# Tuning a minibinder against a Colletotrichum membrane protein

The target is an integral membrane protein from the fungus Colletotrichum, and the sequence here may be just one domain of it. The binding site is a helical surface, largely hydrophobic with a few polar side chains.

Target sequence: MASGQFFDPLVALRITPLVSSTCTLLFAWDQHFFLSLFNDTSELRKKSAPMLKPYFNTFFSRGVFFVLGFIAVSTSTGIANLYSQPATLRSQGNYWWYAAGAAMSAGHLLYVPAVAPHVKALADAKDDDDVNGILDKWLKANWLRMVTVDFGAWLAFGVGALSTLRM

The binder is a helical minibinder of 76 residues.

Starting sequence: MEELIAALLLALKLGQPAIAIELLIEIILEIAEQLFEYFYGPDGGDPVLAAVRRIRRRRAPRIRRLIRELEEIERQ

Co-folded model of the target and the binder:
């Protein structure tokens, strides 16, 4: 019989990337959901247009470290899992779920060149720029990032964690 | 950037997760620096950019040592 512990630090390590990637996915989903409403009708596009520039000026400085922080946690703890009792993970069939999760979490960073120019164009927009059109481009890029790498990481860590906890 | 990514992949190949995590953090700090330079310019005086640069400068000797350690392990 082991030490009689009720809480195992290894269990916490197995779960942490799922929690962190859930935060990443939820943040991306909320941004898409709420911002897409500003472009939903011609009236909403007209009324929201003057607010998008100041919104994205504030969004960049506050959002970037929030997202990069979750990506750092997800990828780092995903990697750490591959080296914490890996034989146990392989016997459970979960090693590659954690590897895929870590790779996809890091893949979020590959979208920076596709996303950052749209954010800068919104933040620096001039009075006659079509800011709602730029927002459409950002929404498309964010959607692709969310449904590919953010969702993939969350799903992989979810499968890995749930399978590990089943016994 | 390319050097850091190559070093990260080498650390993973050689089974060095502590080094890999340190290199990942440094890659993320470089991305943050490049994003702030892109948005505010390199001489914009932004306090966040100055802080990121200071953190990266403080970490630079450790990162160089870790990369040398990986290269020594690879040669063995």
């Amino acid at each position: 019989m082991a030490s009689g512990q009720f809480f195992d630090p290894l269990v916490a390590l197995r779960i942490t990337p799922l929690v962190s990637s859930t935060c990443t996915l939820l943040f991306a989903w909320d941004q898409h959901f709420f911002l897409s409403l500003f472009n939903d009708t011609s009236e909403l596009r007209k009324k929201s247009a003057p607010m998008l520039k100041p919104y994205f000026n504030t969004f960049f400085s506050r959002g970037v470290f929030f997202v990069l922080g979750f990506i750092a946690v997800s990828t780092s703890t995903g990697i750490a899992n591959l080296y914490s009792q890996p034989a146990t993970l392989r016997s459970q069939g979960n090693y590659w779920w954690y590897a895929a999760g870590a790779a996809m979490s890091a893949g979020h960073l590959l979208y920076v060149p596709a996303v950052a120019p749209h954010v800068k164009a919104l933040a620096d927009a001039k009075d006659d720029d079509d800011v709602n059109g730029i927002l459409d481009k950002w929404l498309k890029a964010n959607w692709l990032r969310m449904v590919t790498v953010d969702f993939g990481a969350w799903l992989a860590f979810g499968v890995g964690a749930l399978s590990t906890l089943r016994m | 950037m390319e050097e850091l990514i190559a070093a990260l992949l080498l650390a993973l190949k050689l089974g060095q997760p502590a080094i890999a995590i340190e290199l990942l953090i440094e890659i993320i700090l470089e991305i943050a620096e490049q994003l702030f330079e892109y948005f505010y310019g390199p001489d914009g005086g932004d306090p966040v950019l100055a802080a990121v640069r200071r953190i990266r400068r403080r970490r630079a000797p450790r990162i160089r040592r870790l990369i040398r350690e990986l290269e020594e392990i690879e040669r063995q």

All the structures and changes in binding described here come from computation, not measurement. Each trial makes one or two swaps in the baseline, the best design so far, and is judged against it.

## The hydrophobic face of helix 2

Let's talk about I28→S. It is predicted to hurt binding. In the starting design, I28 sits midway along the binder's helix 2, against target L68 and A72. The serine variant cannot be placed reliably on the target, but a small polar side chain is probably a poor partner for that nonpolar patch.

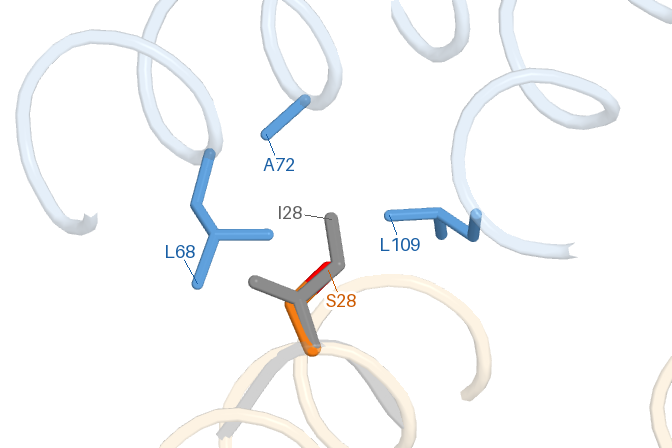
The I28→S swap, with the old side chain in gray, the new one in orange and target L68, A72 and L109 in blue. Here and below, any dashes link polar atoms that lie close in one sampled model; the text counts only contacts that most of the models share.

Summary for L12→F with L35→Q: a large predicted setback. Binder L12, on helix 1, touches target I79 and makes a backbone hydrogen bond to target Y83. Binder L35, on helix 2, rests against target F60 and V112. The variant has no dependable bound model. Extra bulk at 12 or a polar amide at 35 could be responsible, and this trial cannot separate them.

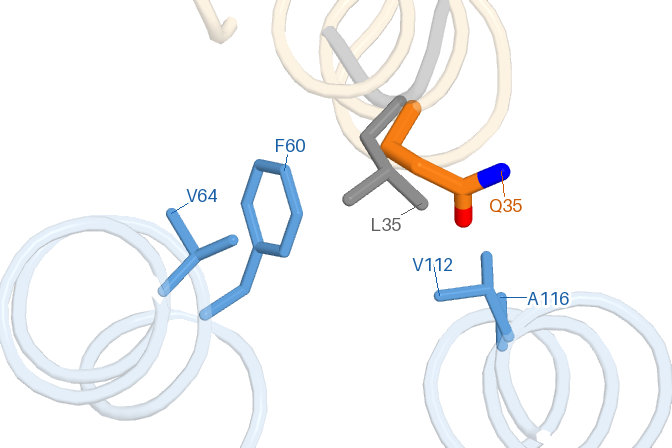
L35→Q, with the variant laid onto the earlier design's pose beside target F60, V64, V112 and A116.

For the binder in complex with the target, L12→F with F39→W is predicted to reduce affinity sharply. Binder F39 lies against target F60, V119 and K120. Both swaps enlarge a side chain already in contact, so crowding is plausible, but the variant's placement is too uncertain to show it. Neither swap can take the blame alone.

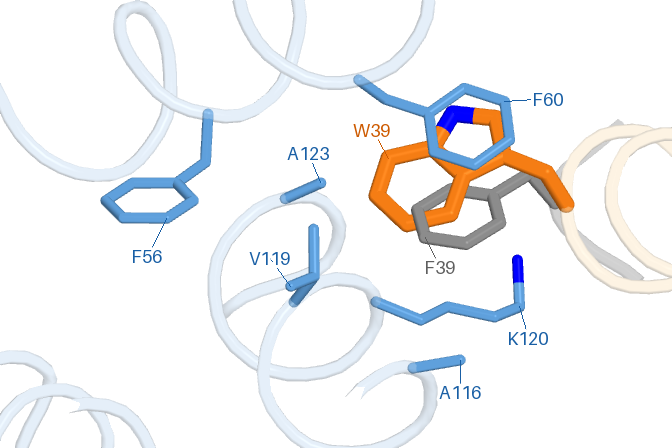
F39→W among target F56, F60, V119, K120 and A123.

Let's talk about F39→Q on its own. It is expected to hurt binding badly. Glutamine puts an amide where the ring met target F60 and V119, and no trustworthy pose emerges. Burying an amide without hydrogen-bond partners is costly, which suggests that this position needs a nonpolar side chain.

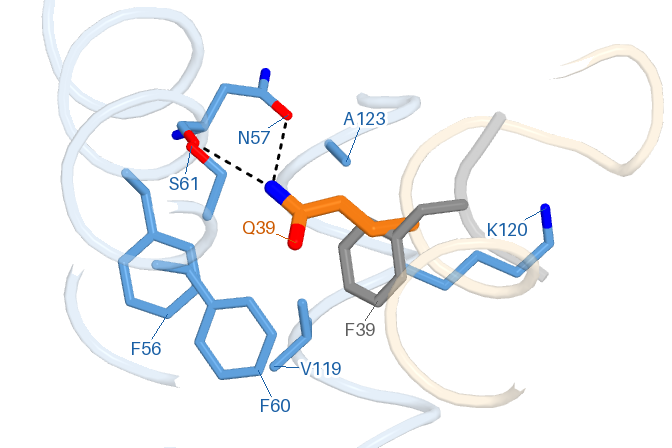
F39→Q near target F60, S61, V119 and K120.

Summary for I28→F with V48→M: a computed setback. Binder I28 meets target L68 and A72, while V48, on helix 3, meets target F65. Both replacements are hydrophobic but larger, and either might fit poorly. Without a reliable pose the cause stays open, and the starting design remains the baseline.

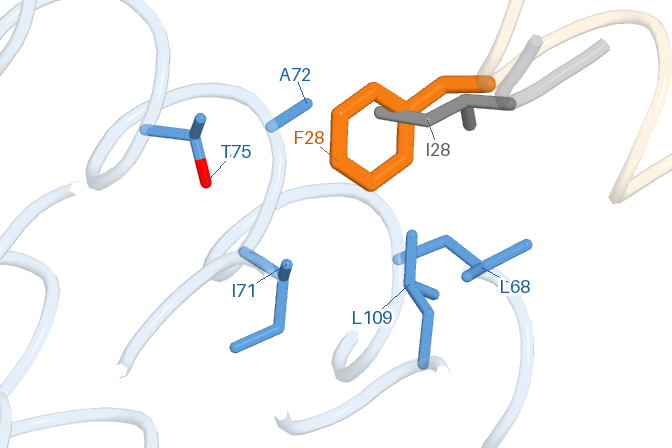
I28→F beside target L68, I71, A72, T75 and L109.

## Helix 3 and the target's F65

In the modelled complex, V48→N is a strongly affinity-enhancing change. Asparagine leans on target F65 just as valine does, so the contacts do not explain the gain. Its amide can donate and accept hydrogen bonds, which may suit a spot near target S61, though no such bond appears in this model. This variant becomes the baseline.

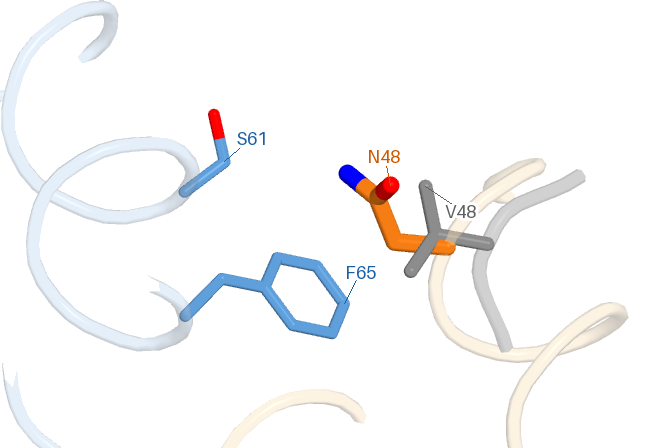
V48→N next to target S61 and F65.

## Leucines on helices 1 and 2

Let's talk about L12→I. It is predicted to hurt binding severely. The backbone hydrogen bond to target Y83 survives, but the contact with target I79 disappears. Isoleucine has the same atoms as leucine and branches closer to the backbone, so shape seems to matter here as well as hydrophobicity.

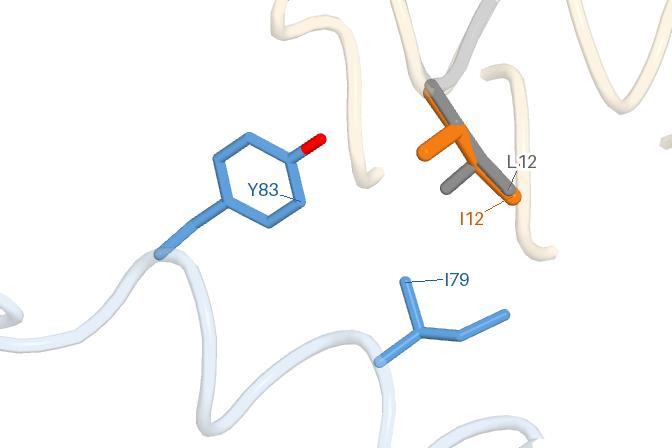
L12→I beside target I79 and Y83.

Summary for L12→E: a large setback in predicted binding. Again the backbone bond to target Y83 stays and the contact with target I79 goes. A carboxylate is an unlikely partner for that nonpolar side chain. Taken together, these two swaps suggest that the hydrogen bond is not enough without leucine's packing.

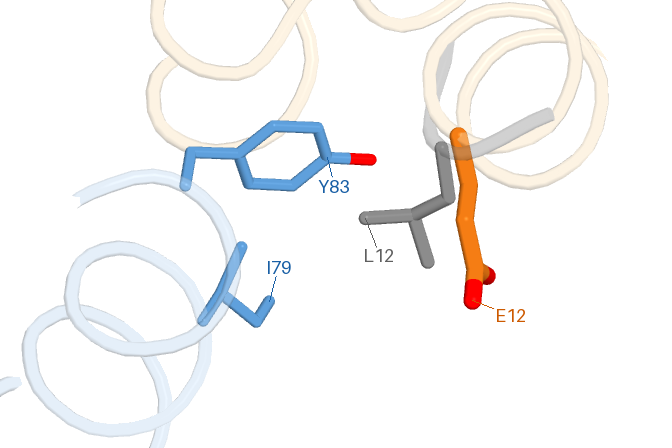
L12→E with target I79 and Y83.

For the bound complex, L35→R is computed to reduce affinity greatly. In the baseline, binder L35 nestles among target F60, V64 and V112. The arginine variant yields no convincing bound arrangement, probably because this patch offers nothing to balance a buried charge. Both leucines stay.

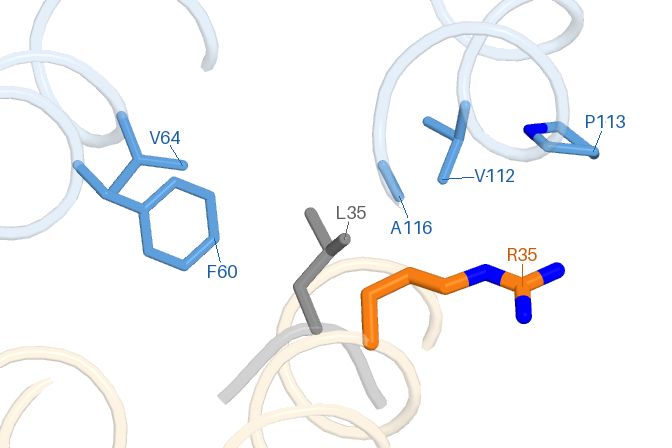
L35→R among target F60, V64, V112 and A116.

## The loop near the target's S61

Let's talk about D46→H. It is predicted to help binding. D46, in the binder loop before helix 3, has no lasting contact with the target, and histidine only grazes target S61. The clearer changes are nearby: binder Y40 gains a hydrogen bond to S61, and binder N48 gains one to that residue's backbone. The benefit may therefore be indirect, with the loop helping its neighbors line up. H46 joins N48 in the baseline.

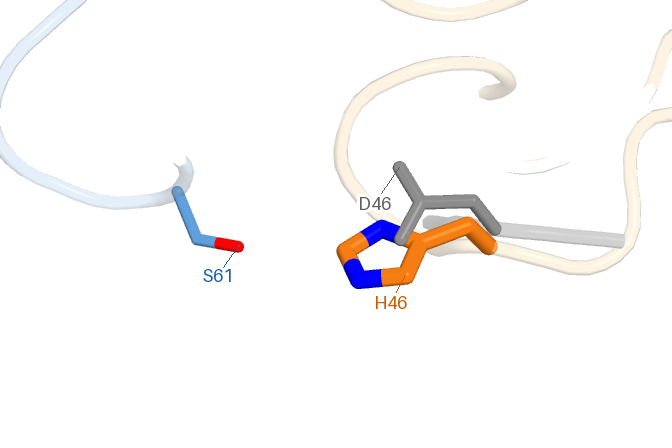
D46→H near target S61.

## The early turns of helix 2, and helix 3

Summary for L24→V: a neutral change in predicted binding. On binder helix 2, leucine reaches target T75 and S76, while the shorter valine reaches only T75. Binder I28 meanwhile picks up target I71, which may offset the loss. The baseline is unchanged.

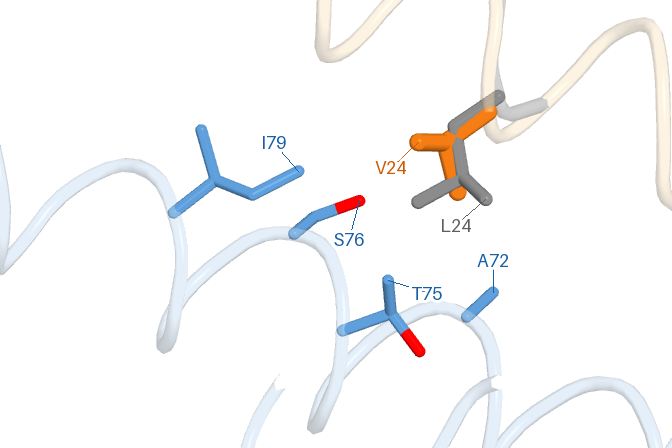
L24→V beside target A72, T75, S76 and I79.

With the binder on its target, P17→T is expected to reduce affinity. Proline, early in binder helix 2, sits against target Y83. Threonine keeps that contact and adds target A80, so the contacts alone do not account for the drop. One possibility is that proline's rigid ring helps set the start of the helix.

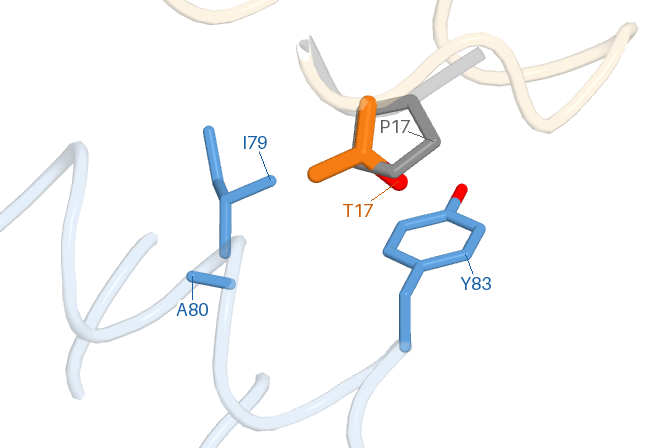
P17→T near target I79, A80 and Y83.

Let's talk about A51→F. It leaves predicted binding about the same. A51, on binder helix 3, makes no consistent target contact, whereas phenylalanine reaches target F65. Binder F39 also gains target A123, but binder Y40 loses its hydrogen bond to target S61. The gains and the loss may cancel, and the swap is not kept.

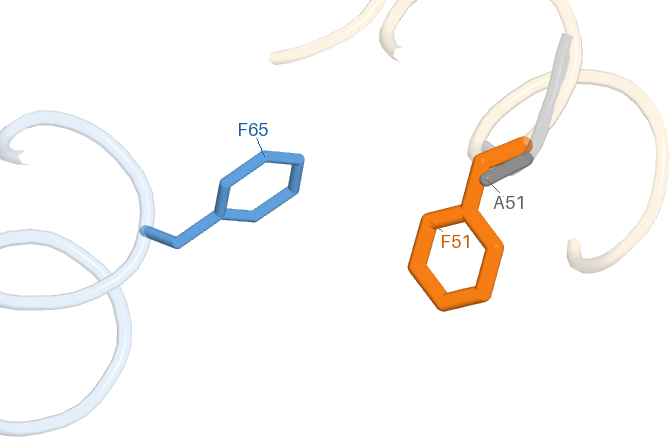
A51→F next to target F65.

Summary for P17→Y: a major computed setback. Tyrosine lies against target I79 and Y83 and hydrogen-bonds to target Y95, while binder I21 gains target I79 and A80. However, binder L12 loses both its I79 contact and its backbone bond to Y83, and binder I28 loses target L68. The large ring seems to make its own contacts at the expense of more valuable ones. Proline stays.

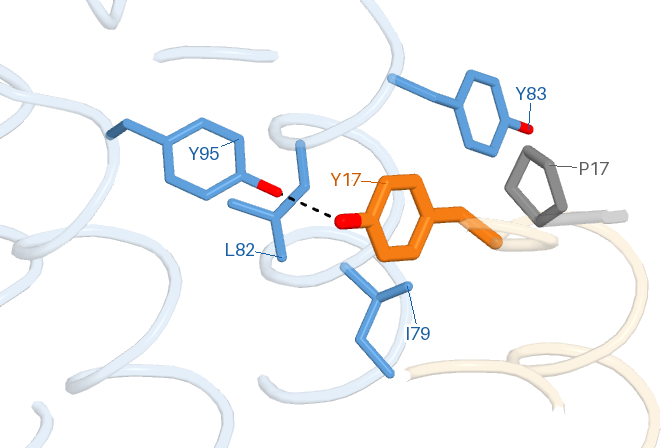
P17→Y among target I79, L82, Y83 and Y95.

## Along helix 2 and across to helix 3

For the binder in complex with the target, L24→V with F39→I is predicted to enhance affinity. V24 again keeps target T75 and gives up S76, while I39 keeps target F60 and V119 and gives up K120. Their neighbors adjust as well. Binder I28 gains target I71, binder L35 trades target V112 for F60 and A116, and binder Y40 comes off target F60.

L24→V alone is neutral on this same baseline, so the gain probably comes from F39→I or from the pairing. A smaller side chain at 39 that is still nonpolar may let helix 2 settle more comfortably. Both swaps enter the baseline.

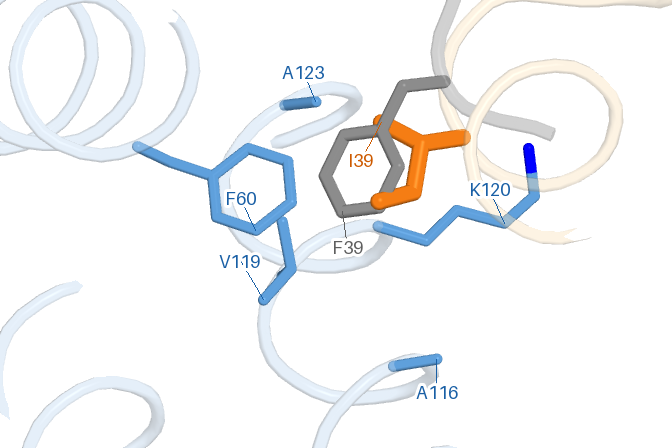
F39→I beside target F60, A116, V119, K120 and A123.

Let's talk about N48→I. It hurts binding in the prediction. Binder N48 touches target F65 and hydrogen-bonds to the backbone of target S61. Isoleucine touches both residues, and binder I39 gains target K120, but the hydrogen bond is gone. Asparagine now outranks both valine and isoleucine here, which suggests that its polar amide matters.

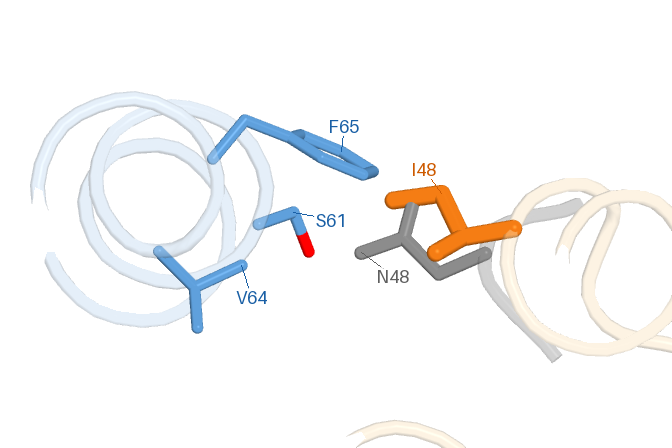
N48→I near target S61, V64 and F65.

Summary for I31→V: a neutral change, as computed. I31, on binder helix 2, rests against target L109, while valine only brushes target L109 and V112. The position appears to tolerate losing a carbon, but with no clear gain the baseline keeps isoleucine.

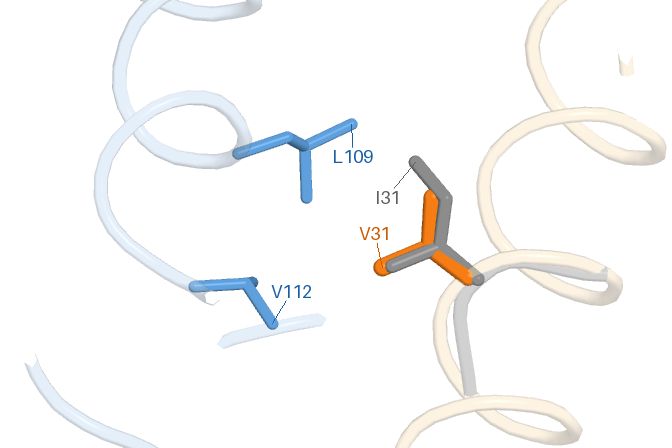
I31→V beside target L109 and V112.

## The whole interface

The best design of the series carries L24→V, F39→I, D46→H and V48→N. It is predicted to bind far better than the start, and its interface is modelled with confidence.

Final sequence: MEELIAALLLALKLGQPAIAIELVIEIILEIAEQLFEYIYGPDGGHPNLAAVRRIRRRRAPRIRRLIRELEEIERQ

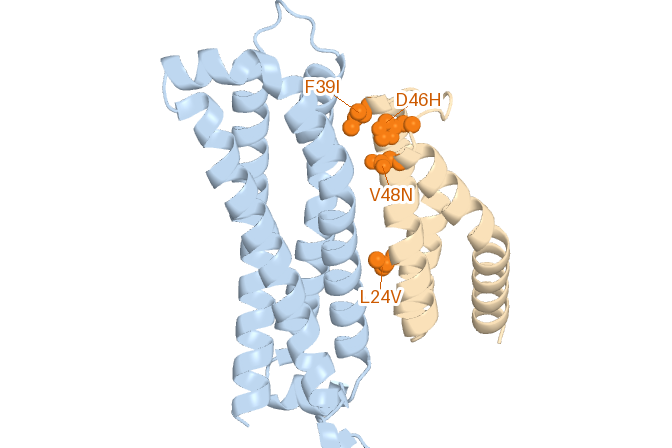
The final complex, with the target in pale blue, the binder in pale orange and the side chains that differ from the start as orange spheres.

## What this target wants from a binder

The predictions favor a nonpolar stripe of moderately sized side chains along binder helix 2. I28 covers target L68, I71 and A72, L35 meets target F60 and A116, and I39 meets target F60 and V119. Binder positions 24 and 31 each tolerate valine. Binder I21, F36 and Y38 also line the interface, though no trial tests them.

Near target I79 and Y83, the models prefer leucine at binder position 12 and proline at 17. Around target S61 they prefer polar chemistry, with hydrogen bonds from binder Y40 and N48 and a histidine at 46 in the nearby loop.

The predictions argue against polar or charged side chains in the stripe, such as serine at 28, arginine at 35 or glutamine at 39, and against valine or isoleucine at 48. Larger aromatics at 12, 28 and 39 also call for caution, although they appear only in paired swaps. New contacts alone do not ensure better predicted binding, and the favored designs keep both L12's hold near target Y83 and the hydrogen bonds to target S61.